# Side-chain substitutions in a minibinder for a redoxin domain-containing protein

The target was a redoxin domain-containing protein from Bacteria candidate phyla.

Target sequence: MSQLTVGQKVPSFRLPAAQGGELGPGDYEGRRNLILFFAKGMACGFCRQKMSQLARGAARFQALDTDVVMVAPTTLERGRFYARNFALPFPYLCDPDYRVFQGYGMAVREHSLLWKTRLFTNAMRMPHPEVTELGAAKPGLGEMSRLLNDDDLGFFIADKRGTLRYASTAPNFEFEGAKPVGLAPIPSTEDIVAVLERCQGTTEQRQPA

Starting binder sequence: MIKFFTFKEFKKNRKKLKKHFKEITGVDDFTDEELFMILQFFQENFDSMSPKDKEIVEELMDRAKK

Predicted starting complex, target first:
């Protein structure tokens, strides 16, 4: 699937939410700007750090008519566990087969057993952030394998017309040589707000100070 | 067809496992706990591995149990 670019219509989908029901971009079109955050999921400390960043910005996003939705390759069963046991700050959509990821131009790269083994070993040794307000979720059955996939982080912002105003993908793992040293960041809150303010200029005028 | 180690079997065979794992992968800087987790990862994902990766895992297990 080709990379998405600014100006394209956000690809449609519906996914089950960890909190219940189903959601997709169509539930927001005409009403809200939408941040779509594609990540490894709740069992990843780096992902919890990014979730906390977005949660801390939520009041500013709401003031700009914007909701945040997360997509992860988490099974629905495991997503329901997260919803029951942790305070998820926004809808957490489950895409265990990477079907919506692929529709958004994000890859899962295949690797030899040697590469996966080196990643596994080194990932267990990386410094992991502490994010206490969301809890520390340990990987469940099969979830460790998904966390170690060489997959992409995705961050997209669609305006109220469903048009992409920000579109970014990157490999999740960042390397120094062959050694993973962390995961790719999401945009800063200030960069996100700047995009959202431009979305407001096209659909709704801001009040003068 | 392939038999993975229990924790007790792993502890008994750990030196052979580390030796053969190093010979096959070139990696030898892991703890016993890390190696056991790697073997569990192999067990959980074996059926979805490529034929080449399956052969490598099978060879590792065969050598380690001899």
């Amino acid at each position: 699937m080709s990379q998405l670019t600014v100006g394209q219509k956000v690809p449609s989908f519906r996914l089950p939410a960890a909190q219940g029901g189903e959601l997709g971009p169509g539930d927001y079109e005409g009403r809200r700007n939408l941040i779509l955050f594609f990540a490894k999921g709740m069992a990843c400390g780096f992902c919890r750090q990014k979730m906390s960043q977005l949660a801390r910005g939520a009041a500013r996003f709401q003031a700009l008519d914007t909701d945040v939705v997360m997509v992860a390759p988490t099974t629905l069963e495991r997503g329901r566990f997260y919803a029951r046991n942790f305070a998820l700050p926004f809808p957490y959509l489950c895409d265990p087969d990477y079907r919506v990821f692929q529709g958004y131009g994000m890859a899962v790269r295949e690797h030899s057993l040697l590469w996966k083994t080196r990643l596994f070993t080194n990932a267990m040794r990386m410094p992991h952030p502490e994010v206490t307000e969301l809890g520390a979720a340990k990987p469940g059955l099969g979830e460790m394998s998904r966390l170690l996939n060489d997959d992409d982080l995705g961050f997209f912002i669609a305006d109220k017309r469903g048009t992409l105003r920000y579109a970014s993908t990157a490999p999740n793992f960042e390397f120094e040589g062959a050694k993973p040293v962390g995961l790719a960041p999401i945009p800063s809150t200030e960069d996100i707000v700047a995009v959202l303010e431009r979305c407001q200029g096209t659909t709704e005028q801001r009040q003068p100070a | 067809m392939i038999k993975f180690f229990t924790f007790k079997e792993f502890k008994k065979n750990r030196k052979k496992l580390k030796k053969h794992f190093k010979e096959i992968t070139g990696v030898d800087d892991f703890t016993d706990e890390e190696l056991f987790m790697i073997l569990q990862f192999f067990q959980e994902n074996f059926d979805s591995m490529s034929p080449k990766d399956k052969e490598i895992v099978e060879e590792l297990m065969d050598r380690a149990k001899k």

None of these binders was made or assayed, and all structures and binding effects are computed predictions.

## The second half of helix 2

F42W, in helix 2 of the binder, was predicted to strengthen the interaction with the target. The original phenylalanine rested against target L113. Tryptophan kept that contact and added a hydrogen bond to target T117, suggesting that the site suited an aromatic ring carrying a hydrogen-bond donor. This variant became the reference, the design against which further substitutions were compared.

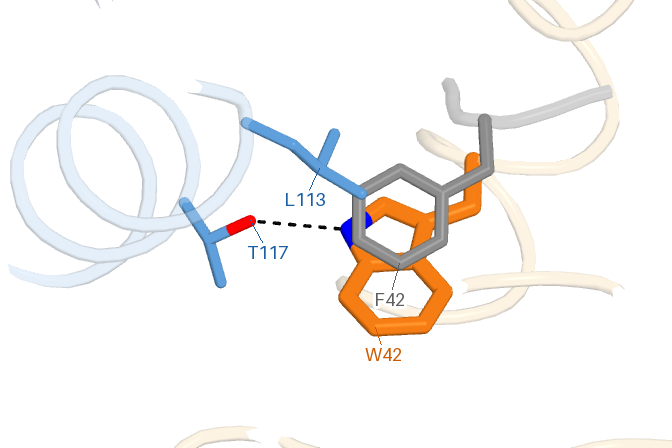
F42W beside target L113 and T117, with the old side chain in gray, the new one in orange and target residues in blue. Only one of the repeated predictions is pictured each time, with dashes for its possible hydrogen bonds; the text counts only contacts that most of the models share.

Introducing S48D/M49F gave tighter predicted binding. Binder position 48, at the end of helix 2, had no persistent target contact as either residue. In the following loop, both methionine and phenylalanine lay against target L113. A rigid ring may have covered the leucine better, but the two effects could not be separated. Both substitutions entered the reference.

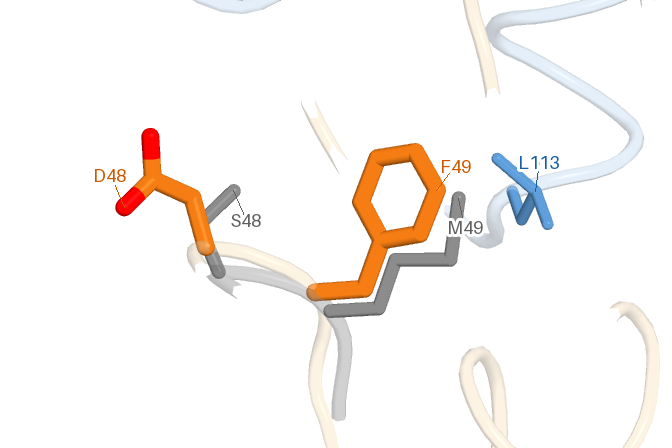
S48D/M49F, shown with target L113.

In silico, F41D/E44N lowered affinity sharply. Binder F41 had nestled among target F120, M144, S145 and L148, whereas aspartate reached only S145. Position 44 still touched target L141. Elsewhere, binder F21 gained contact with target T117, but binder D29 lost its salt bridge to target R118 and binder M37 left target F120. Replacing a ring with a charge in largely nonpolar surroundings was a likely cost, though E44N may have contributed. The pair was discarded.

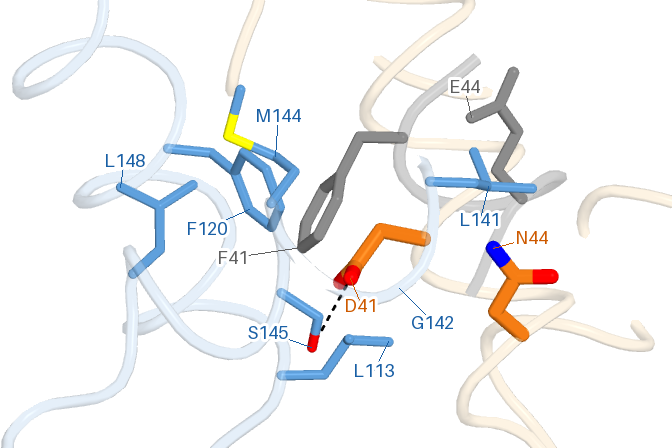
F41D/E44N, with target residues including F120, L141, M144, S145 and L148.

## The first loop and the face of helix 2

D29A/E44D produced weaker modelled binding. In the binder's first loop, alanine kept the backbone hydrogen bond to target R125 but could not form the salt bridge to target R118. The shorter acid at position 44 only grazed target L141. Nearby packing also shifted, with binder I38 trading target T117 for M124. Either substitution could have been responsible, and neither was kept.

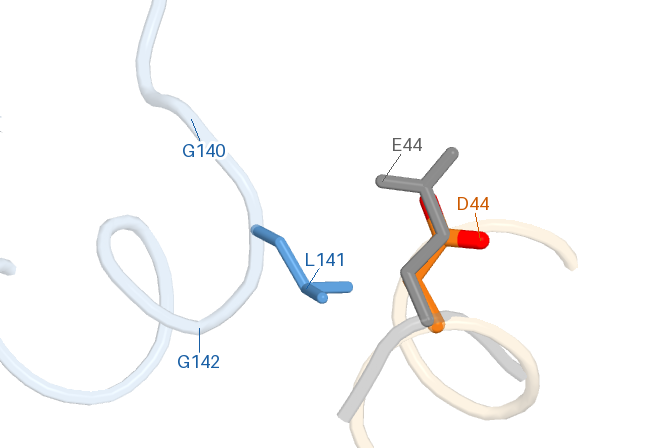
E44D beside target G140, L141 and G142.

For I38F, the computed verdict was a large loss. The binder's isoleucine, midway along helix 2, had fitted against target T117 and F120. Phenylalanine touched F120 and T121 instead. Since both residues are hydrophobic, the result suggested a requirement of size and shape, and I38 stayed.

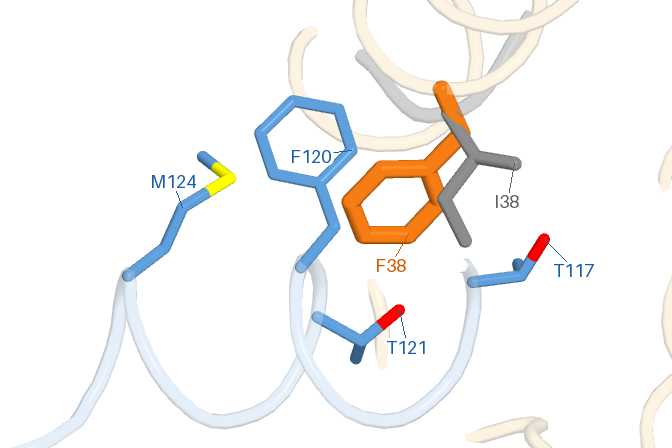
I38F among target T117, F120, T121 and M124.

E34Y/D53V was expected to weaken the complex greatly. Binder E34, in helix 2, had lain against target T121 and M124 and formed a salt bridge with R125. Binder D53, in helix 3, had touched target L113 and hydrogen-bonded to its backbone. Neither replacement could supply the carboxylate behind these polar interactions, and the variant could not be placed reliably on the target. It was rejected, with the share of each substitution unresolved.

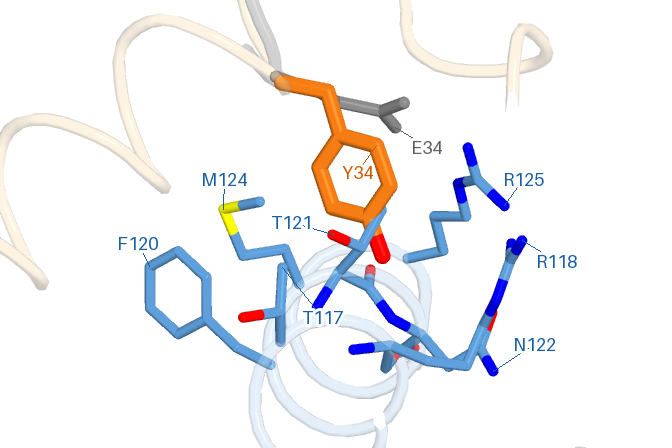
E34Y, with the variant laid onto the earlier design's pose, near target T121, M124 and R125.

F41G was predicted to weaken the interaction severely, and it left no dependable model of the complex. Glycine removed the binder ring that had contacted target F120, M144, S145 and L148, and it also tends to destabilize helices. Together with the aspartate variant, this pointed to a need for hydrophobic bulk at position 41. The reference kept its phenylalanine.

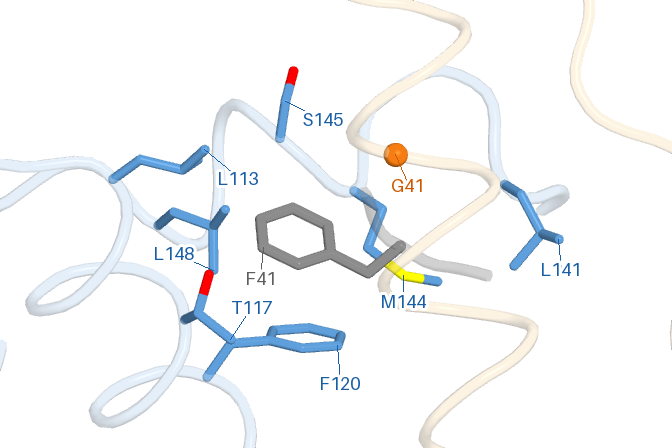
F41G, with target residues including F120, M144, S145 and L148.

## Helix 2 and the target surfaces around L141 and T117

With N45Q, modelled binding became looser. Binder N45 had hydrogen-bonded to the backbone of target L141 and sat against G142 and S145. Glutamine retained only the S145 contact. It offers the same amide on a chain one methylene longer, so the placement of that group appeared to matter. The substitution was dropped.

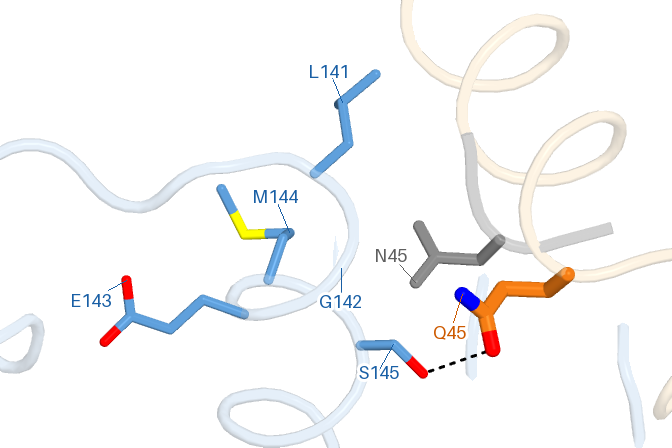
N45Q beside the target segment from L141 to S145.

I38R/W42I markedly reduced computed affinity, and no trustworthy bound arrangement emerged. Arginine introduced a long, charged side chain where binder I38 had met target T117 and F120. Isoleucine at position 42 removed the ring that had covered target L113 and donated a hydrogen bond to T117. Both changes were plausible causes, and neither was carried forward.

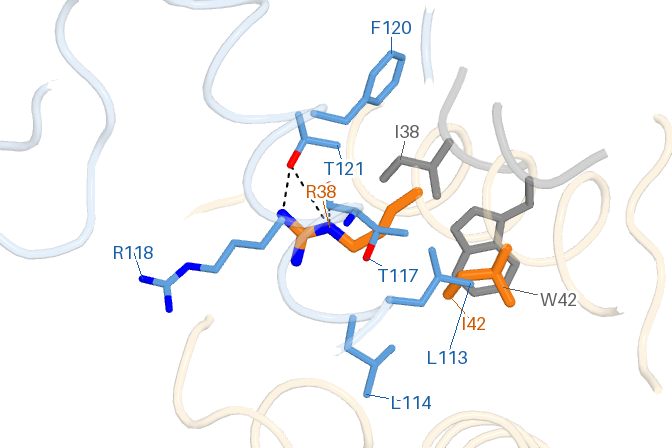
I38R/W42I, with target residues including L113, T117 and F120.

E44P yielded weaker predicted binding. The binder's glutamate had leaned on target L141, whereas proline only brushed L141 and G142. Binder I38 picked up a contact with target T121, which evidently did not compensate. Shorter reach may explain the loss, as may strain in helix 2, since proline lacks a backbone NH. E44 was retained.

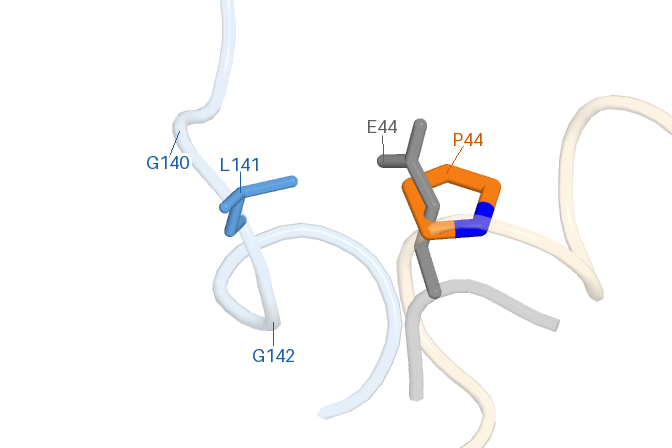
E44P next to target G140, L141 and G142.

## The surface around target R118 and R125

The calculated result for V27Q/E34R was a large loss. Loop position 27 of the binder touched target R118 both before and after. At position 34, the salt bridge to target R125 gave way to two positive charges in close proximity, and the contacts with target T121 and M124 disappeared. Binder I38 also shifted from target F120 to T121. Repulsion was the likeliest explanation, although E34R was not examined alone. The reference was unchanged.

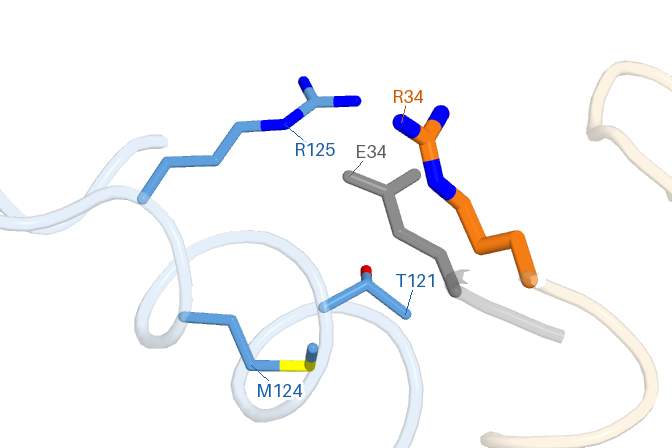
E34R facing target T121, M124 and R125.

F30L/K65R was expected to strengthen the complex. In the binder's first loop, F30 had rested on target T121, while leucine only skimmed T121 and R125. Position 65, in helix 3, had no lasting target contact in either form. The new contacts arose elsewhere: binder I38 with target M124, binder F41 with target L113, and binder I56 with target L114. Binder D29 lost its salt bridge to target R118. The helices may have settled more closely against the target, but neither substitution could be credited individually. Both joined the reference.

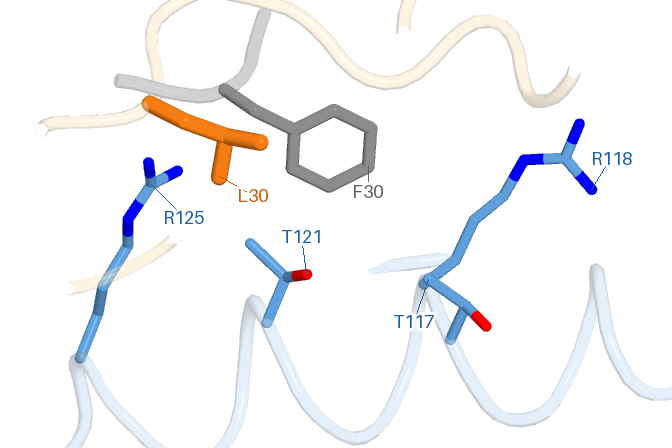
F30L near target T117, R118, T121 and R125.

T25Y/E34L was predicted to impair the interaction heavily, leaving the binder's position uncertain. Binder T25, in helix 1, had touched target L114 and made a backbone hydrogen bond to R118. Tyrosine may have crowded that site, while leucine at position 34 could not pair with the charge of target R125. The variant was set aside.

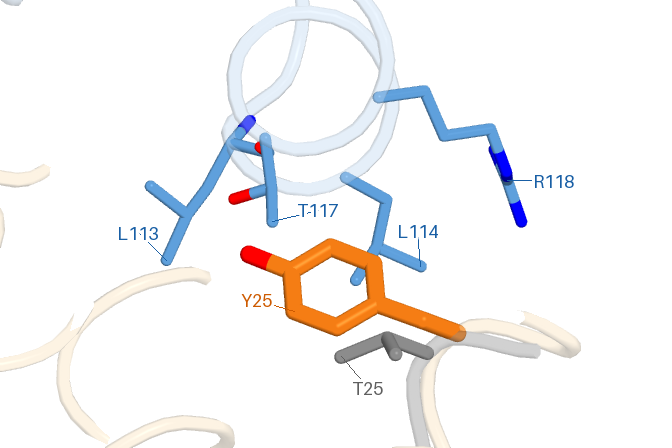
T25Y, with the variant laid onto the earlier design's pose, near target L113, L114, T117 and R118.

Introducing E34Y alone gave much looser predicted binding, again without a credible bound structure. Binder E34 had contacted target M124 and formed the salt bridge with R125. Its replacement was therefore damaging even with D53 intact. Tyrosine, arginine and leucine all lacked the negative charge and all appeared in much poorer variants, supporting the inference that this charge pair anchored the interface. E34 remained.

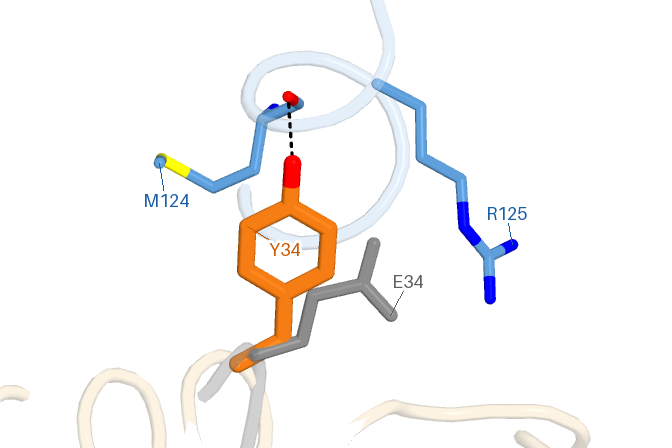
E34Y beside target M124 and R125.

## The polar and aromatic side chains of helix 2 and the first loop

In the calculations, N45S lowered affinity. In the current reference, binder N45 hydrogen-bonded to the backbones of target L141 and S145 and touched G142. Serine made a hydrogen bond to S145 but no longer reached L141 or G142. Target L113 also lost contact with binder F41, while gaining binder I56. Serine seemed too short where glutamine had seemed too long, and N45 was kept.

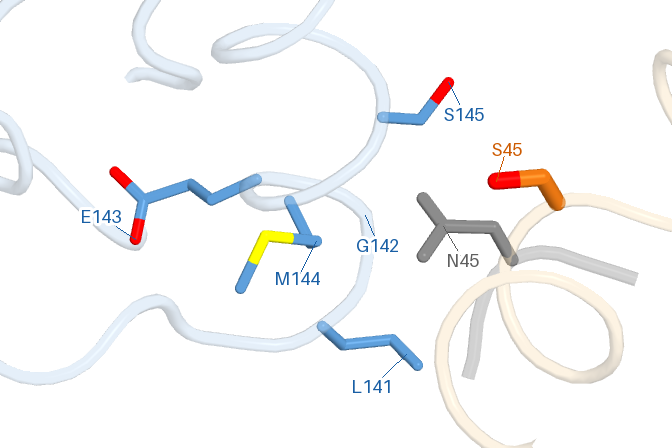
N45S alongside target L141 through S145.

L30Y/N45L produced far weaker modelled binding. Tyrosine at binder position 30 made only glancing contact with target R125. Leucine at position 45 lay against target S145 but, despite resembling asparagine in size, could not make its hydrogen bonds. Binder F41 and I56 lost their contacts with target L113 and L114, respectively, although binder D29 gained a salt bridge to target R125. The outcome agreed with the other substitutions at position 45, but L30Y may have added to it. Neither was adopted.

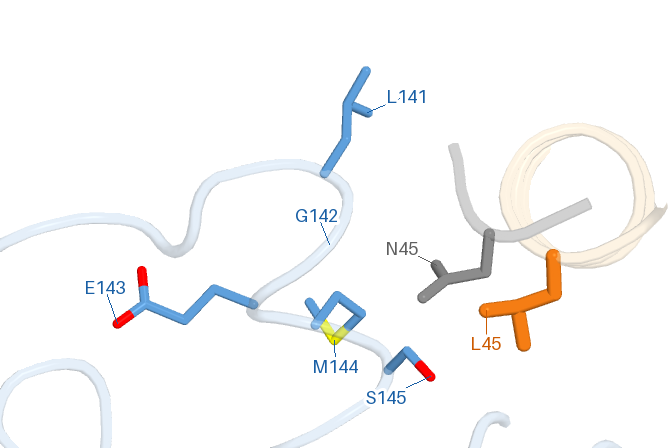
N45L alongside target L141 through S145.

For D28S, the computed verdict was a gain. The aspartate in the binder's first loop had been in marginal contact with target R125, and serine made no consistent target contact. The contacts did not explain the improvement. The substitution was incorporated into the reference.

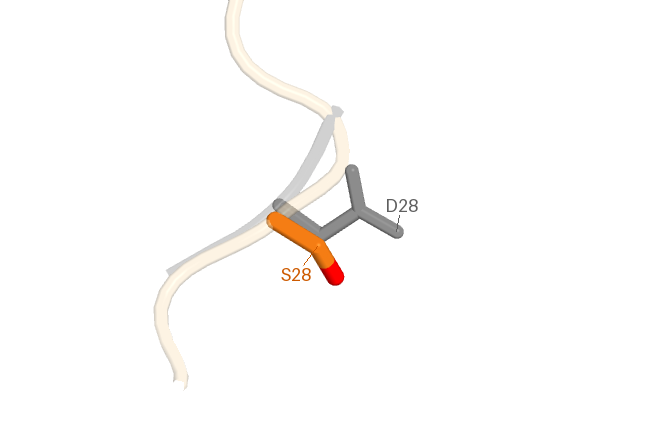
D28S, with no target residue close enough to be drawn.

W42H was expected to weaken the complex substantially, and no reliable binding orientation was found. Binder W42 had covered target L113 and hydrogen-bonded to T117. Histidine can also donate a hydrogen bond, but it is smaller and more polar. Because phenylalanine had supported a bound structure without that bond, a broad hydrophobic ring appeared to be the main requirement. W42 was retained.

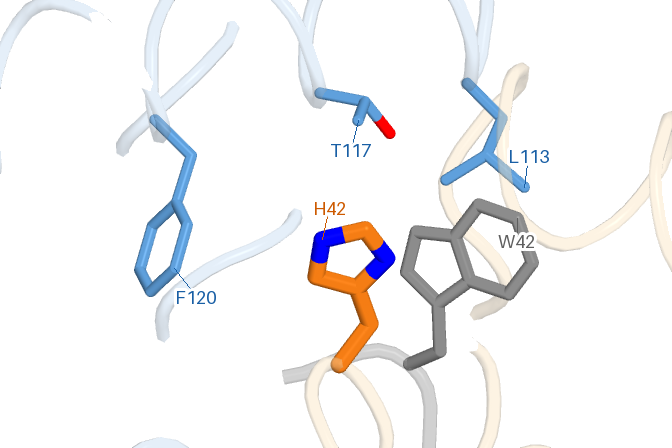
W42H, with the variant laid onto the earlier design's pose, near target L113, T117 and F120.

## The interface as a whole

The best design carried D28S/F30L/F42W/S48D/M49F/K65R. It was predicted to bind far better than the starting binder, and its interface was modelled with confidence.

Final binder sequence: MIKFFTFKEFKKNRKKLKKHFKEITGVSDLTDEELFMILQFWQENFDDFSPKDKEIVEELMDRARK

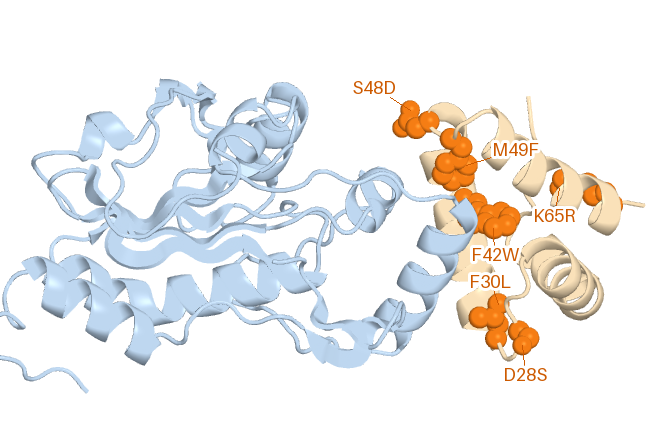
The final complex, with the target in pale blue, the binder in pale orange and side chains that differ from the start as orange spheres.

The predictions favored a binder that presented a closely fitted hydrophobic face along helix 2. Binder F41 supplied a large ring against target F120, M144, L148 and their neighbors, and I38 supplied a compact branched side chain against target T117, F120 and M124. Tryptophan was the best residue tried at binder position 42, combining coverage of target L113 with a hydrogen bond to T117. Binder M37, F49 and I56 extended the nonpolar surface, though their individual contributions were not isolated.

Around this core, the models favored polar groups of the right charge and length: an acid at binder position 34 opposite target R125, asparagine at 45 for the target backbone from L141 to S145, and glutamate at 44 against target L141. Binder D53 hydrogen-bonded to the backbone of target L113, but was never varied alone. The predictions argued against losing the negative charge at binder position 34, enlarging 38, removing the ring at 41, using a small ring at 42, placing proline at 44, or changing the reach or polarity of 45.